The target is the type VI secretion system amidase effector Tae4 from Massilia.

Target sequence: MALLLWRGKGATMKVSFAVLRMHFPDTDSVSLEELWQWLGYPEHIGNINFSNTCAVRMSMALLGAGFPSPGAYPIKAGKFKGKMIETRQRKLSAWLVRHLGQPEKYKSGIEAQKAIGTKRGIISFFQLHGPTDNQGHIAIVGADKWQTFRCGPEREDSPTGCFWNSVEVWFWPLK

Starting minibinder sequence: QTDAELAELIRQFLKGKYDTTQANFRAAKNSPKSTGAEVREAHATLRTWRAIYLAYDVLLDEAQ

All structures and effects on binding described here are computed predictions, not measurements.

With binder glutamine 22 to arginine and aspartate 61 to leucine applied, predicted binding falls far below that of the starting design, which serves as the reference. Gln22 originally hydrogen-bonds to target Asp28, while Asp61 hydrogen-bonds to target Ser16 and rests against Ala18. The variant has no reliable pose, and neither substitution can be blamed individually.

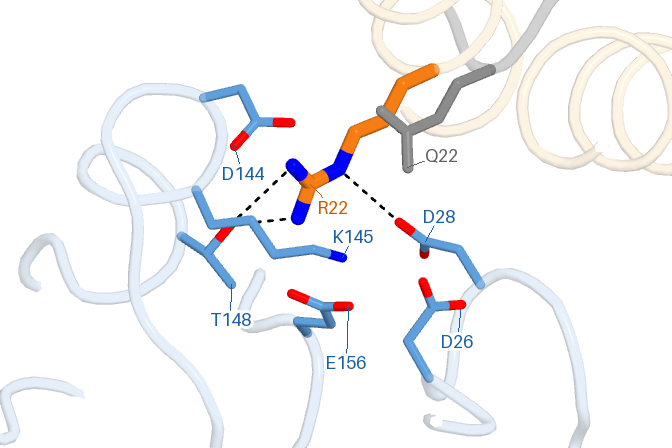
Glutamine 22 to arginine, with the old side chain gray, the new one orange and target residues, including Asp28 and Lys145, blue. Here and below, any dashes link polar atoms that lie close in one sampled model; the text counts only contacts that most of the models share.

After arginine 50 to asparagine, the modelled affinity is much lower. Arg50 forms a salt bridge with target Asp26 and hydrogen-bonds to Ser29 and the Phe24 backbone. Short, neutral asparagine probably cannot span these partners, although its own placement is uncertain.

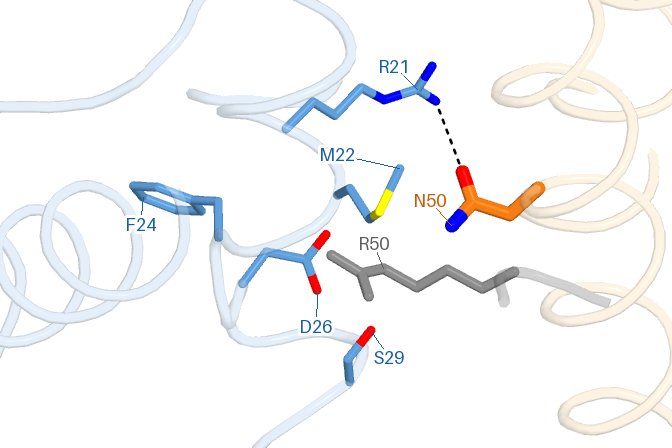
Arginine 50 to asparagine, beside target Phe24, Asp26 and Ser29.

The phenylalanine 25 to arginine design is predicted to be strongly affinity-lowering. Phe25 lies against target Asp28, and no dependable complex emerges for its replacement. Arginine could in principle pair with that aspartate, so the result suggests that the ring's packing matters more here than an added charge.

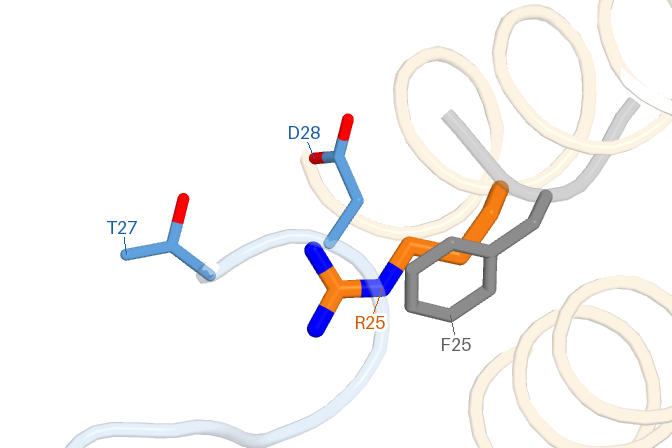
Phenylalanine 25 to arginine, with target Thr27 and Asp28.

With tyrosine 53 to glutamate applied, binding is expected to be reduced. Tyr53 only grazes target Arg21, and the variant cannot be placed with confidence, so the contacts do not explain the loss.

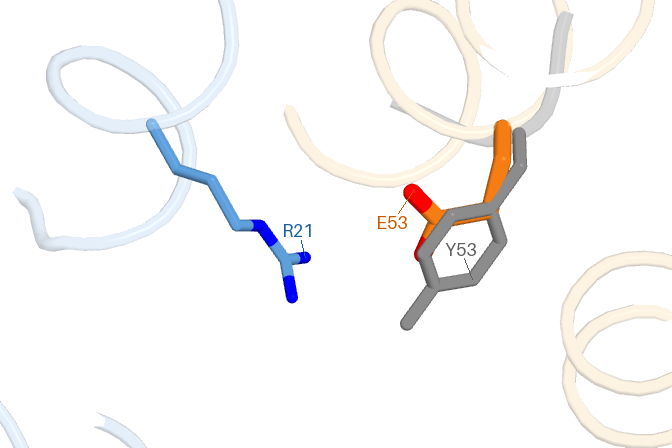
Tyrosine 53 to glutamate, laid onto the reference pose near target Arg21.

After arginine 50 to tryptophan, the computed affinity drops sharply. The binding geometry is unresolved, but a rigid, neutral indole cannot reproduce the salt bridge to target Asp26. Bulk alone seems a poor substitute for arginine's charge and multiple hydrogen-bond donors.

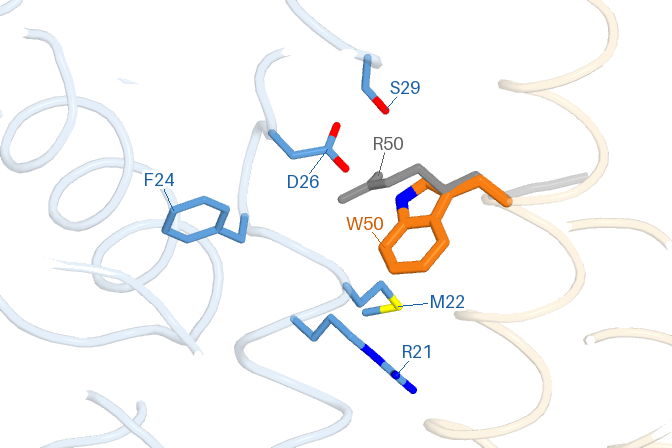
Arginine 50 to tryptophan, overlaid on the reference pose with target Phe24, Asp26 and Ser29.

The leucine 54 to phenylalanine design is modelled as strongly affinity-lowering. Leu54 sits against target Arg21 and Met22. A larger, flat ring may fit that surface less well, though there is no trustworthy pose to confirm it.

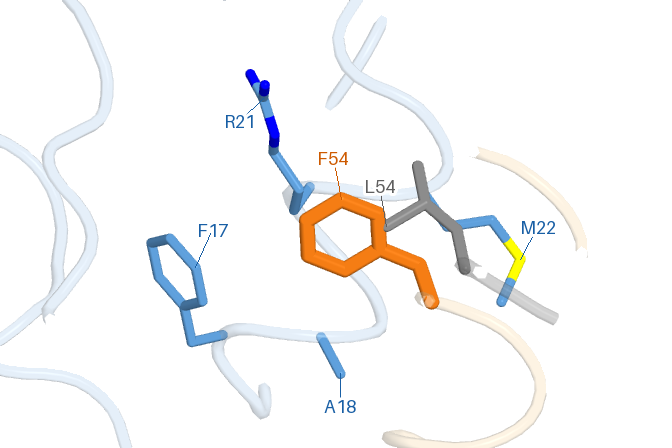
Leucine 54 to phenylalanine, near target Ala18, Arg21 and Met22.

With histidine 43 to arginine applied, predicted binding is greatly enhanced, and this design becomes the reference. Arg43 keeps histidine's hydrogen bond to the backbone of target Asp28 and adds packing against Ser29. Binder Leu46 now also meets target Ser29, while binder Arg50 leaves that serine and packs against target Asp26. Binder Lys15 loses its packing on target Asp144. A longer, positive side chain plausibly suits this acidic loop.

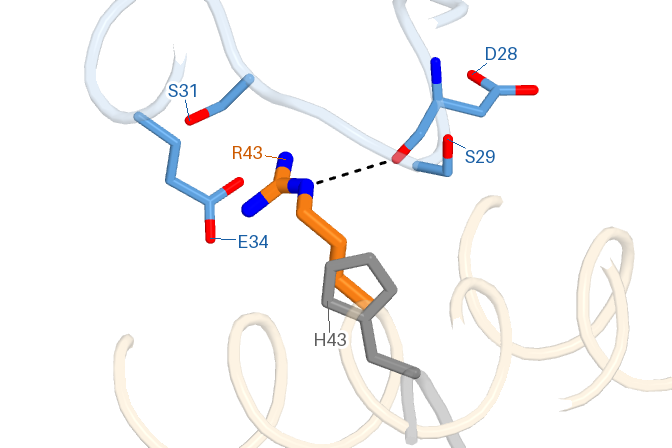
Histidine 43 to arginine, with target Asp28, Ser29, Ser31 and Glu34.

After glutamine 22 to arginine together with arginine 43 back to histidine, the expected affinity is far lower. In the reference, both positions hydrogen-bond to target Asp28; the variant's contacts are uncertain. Reversing the previous gain could account for the drop by itself, so little can be concluded about Arg22.

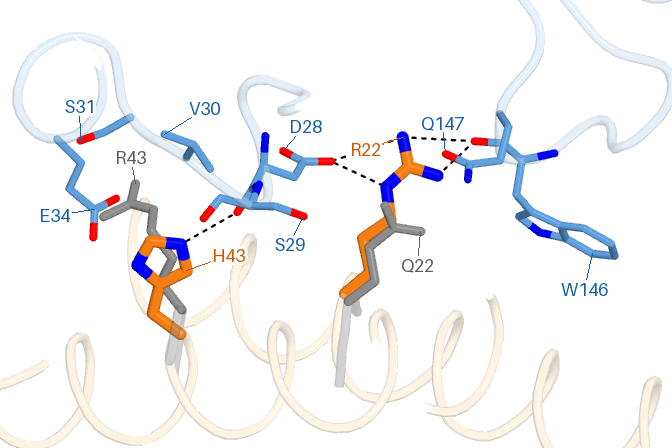
Glutamine 22 to arginine and arginine 43 to histidine, near target Asp28, Ser29 and Trp146.

The design combining arginine 26 to tyrosine with arginine 43 to glutamine is predicted to lower affinity severely. Arg26 makes a salt bridge with target Asp28, and Arg43 engages that residue's backbone and the neighbouring Ser29. No reliable pose results. Removing two positive charges facing an acidic loop is a likely cause, but their shares cannot be separated.

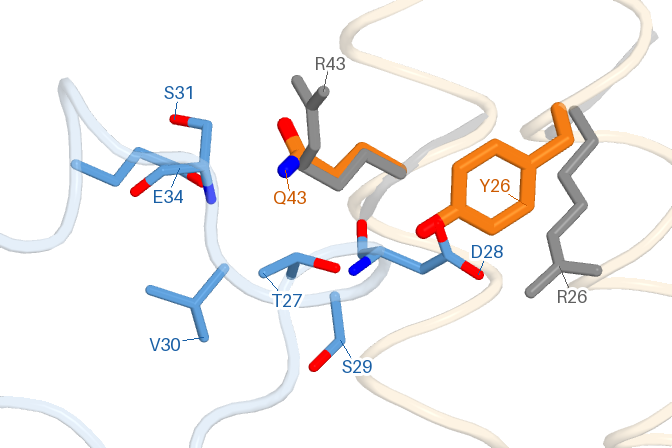
Arginine 26 to tyrosine and arginine 43 to glutamine, laid onto the reference pose beside target Asp28, Ser29 and Glu34.

With leucine 54 to tyrosine applied, modelled binding is reduced. Tyr54 still contacts target Arg21 and Met22, but binder Leu46 loses its packing on target Ser29, as does binder Asp61 on target Ala18. The ring may shift how the helix sits, which would also fit the phenylalanine result.

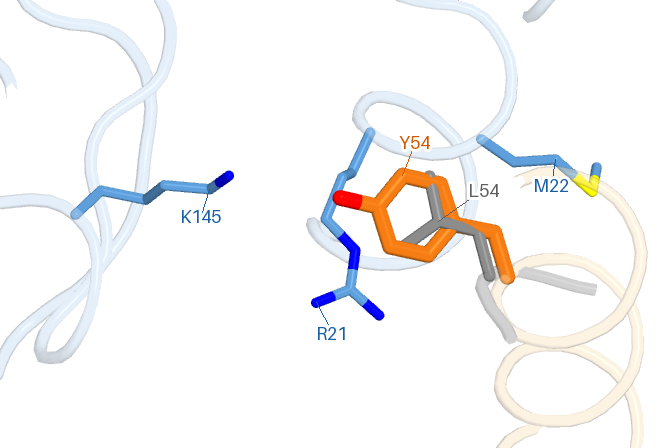
Leucine 54 to tyrosine, with target Arg21, Met22 and Lys145.

After arginine 50 to lysine, the predicted affinity is lower. Lysine preserves the salt bridge to target Asp26 and the hydrogen bond to the Phe24 backbone, and adds one to Ser29. It lacks the reference arginine's bond to the backbone of target Arg21 and its packing on Asp26. Charge appears to do only part of the job, since arginine's broad guanidinium group can bridge backbone sites that a single amine does not.

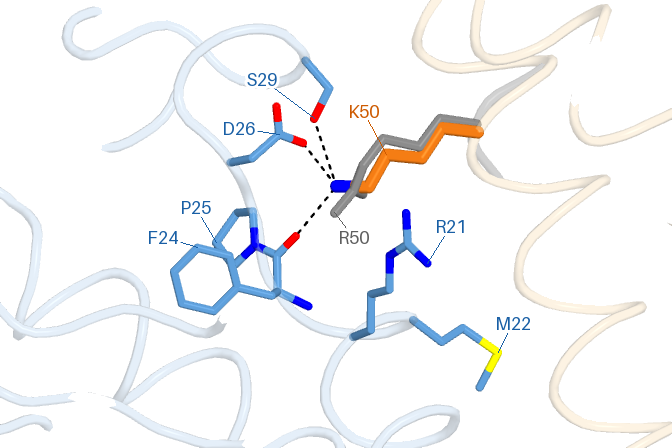
Arginine 50 to lysine, among target Arg21, Phe24, Asp26 and Ser29.

The design pairing alanine 55 to lysine with aspartate 57 to glutamate is computed to be affinity-enhancing, and both substitutions join Arg43 in the new reference. Ala55 hardly reaches target Met22, whereas Lys55 packs against it, presumably through its long aliphatic stem. Position 57 only brushes target Ala18 before and after, and binder Asp61 loses its packing there. The added Met22 contact could explain the gain, but neither substitution is tested alone.

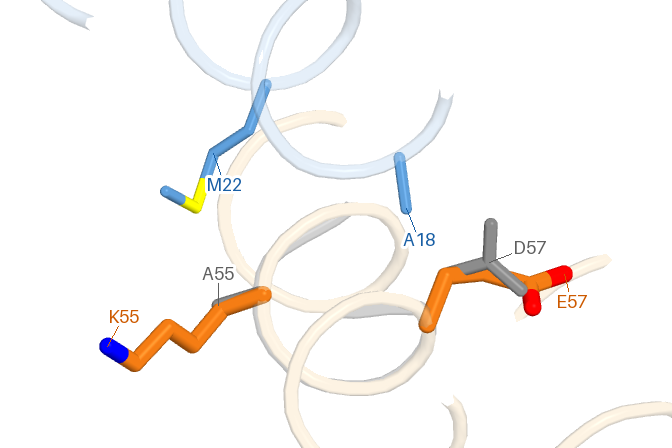
Alanine 55 to lysine and aspartate 57 to glutamate, with target Ala18 and Met22.

With lysine 15 to glutamine and valine 58 to methionine applied, binding is expected to be much reduced. Lys15 has a marginal contact with target Asp144, and Gln15 has no persistent partner. Met58 covers the same target residues as valine: Ala18, Val19 and Met22. Binder Glu57 and Asp61 gain salt bridges to target Arg21 and Arg120, respectively, while binder Arg50 loses its bond to the Arg21 backbone. The larger methionine may displace the helix, though its effect is not isolated.

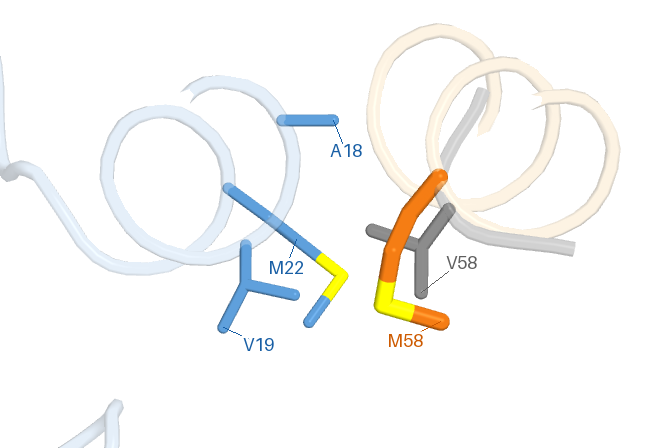
Valine 58 to methionine, beside target Ala18, Val19 and Met22.

After glutamine 22 to tryptophan, the modelled affinity is lower. Trp22 retains a hydrogen bond to target Asp28 and also lies against it. Binder Arg47 gains packing on target Trp38, and binder Asp61 on target Ala18. These added contacts leave the decline unexplained.

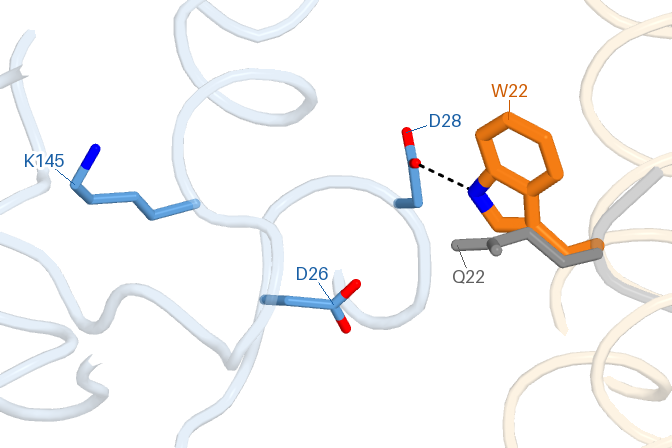
Glutamine 22 to tryptophan, with target Asp26, Asp28 and Lys145.

The arginine 26 to histidine design is predicted to be roughly affinity-preserving, and the reference keeps Arg26. The salt bridge with target Asp28 gives way to a hydrogen bond, plus packing against target Asp28 and Trp146. These contacts may offset the lost charge pairing.

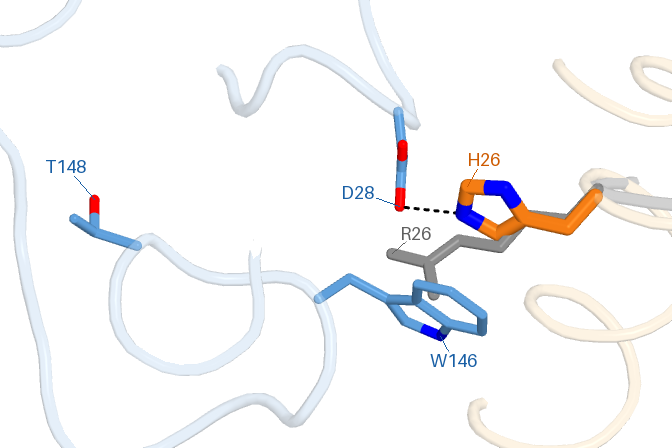
Arginine 26 to histidine, near target Asp28, Trp146 and Thr148.

With arginine 50 to histidine applied, computed binding is greatly reduced. His50 hydrogen-bonds only to target Ser29, giving up the Asp26 salt bridge and the bonds to the Arg21 and Phe24 backbones. Histidine is probably too short and too weakly charged to replace them.

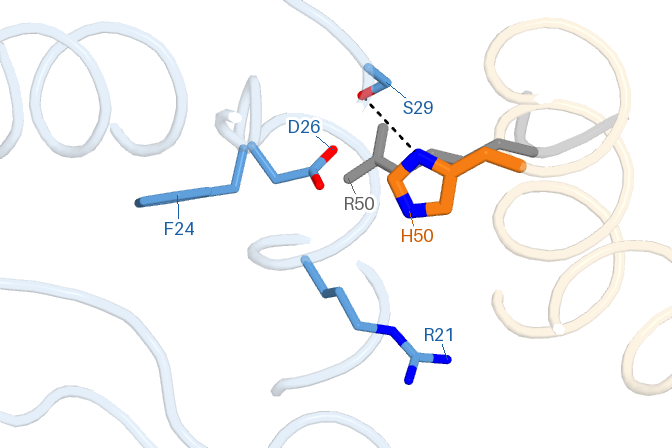
Arginine 50 to histidine, with target Arg21, Phe24, Asp26 and Ser29.

The best design overall carries histidine 43 to arginine, alanine 55 to lysine and aspartate 57 to glutamate. It has a confidently modelled interface and is predicted to bind far better than the starting design.

Final sequence: QTDAELAELIRQFLKGKYDTTQANFRAAKNSPKSTGAEVREARATLRTWRAIYLKYEVLLDEAQ

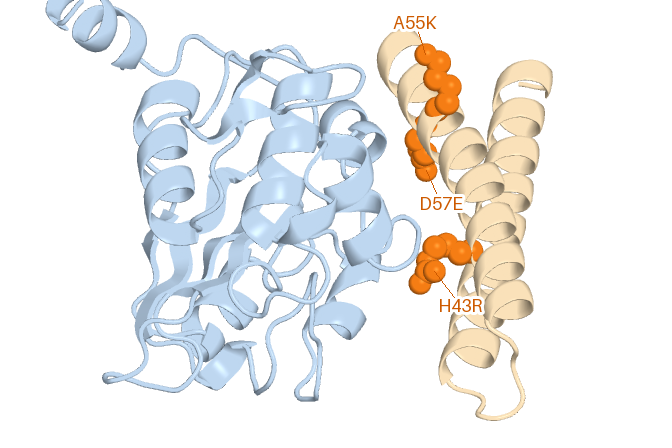
The whole final complex, with the target pale blue, the binder pale orange and the side chains that differ from the start as orange spheres.

The predictions favor a binder that presents long, positive side chains to the target's acidic stretch from Asp26 to Glu34. On the binder's second helix, Arg50 joins target Asp26 to the nearby backbone, and asparagine, tryptophan, histidine and even lysine all fall short there. Position 43 prefers arginine to histidine against target Asp28 and Ser29. Binder Leu46 packs on the same loop and Arg47 pairs with target Glu34, although neither is varied.

On the first helix, binder Gln22, Phe25 and Arg26 surround target Asp28. Glutamine is favored over tryptophan at 22 and phenylalanine over arginine at 25, while 26 accepts histidine. Positive charge therefore does not help at every position facing this aspartate.

Against target Ala18, Val19 and Met22, the predictions favor compact aliphatic side chains, binder Leu54 and Val58, with Lys55 and Glu57 supported as a pair. They argue against aromatic rings at 54 and, less certainly, against methionine at 58, which is seen only alongside Gln15. Extra contacts alone are a poor guide, since designs that gain packing or salt bridges can still have lower predicted affinity.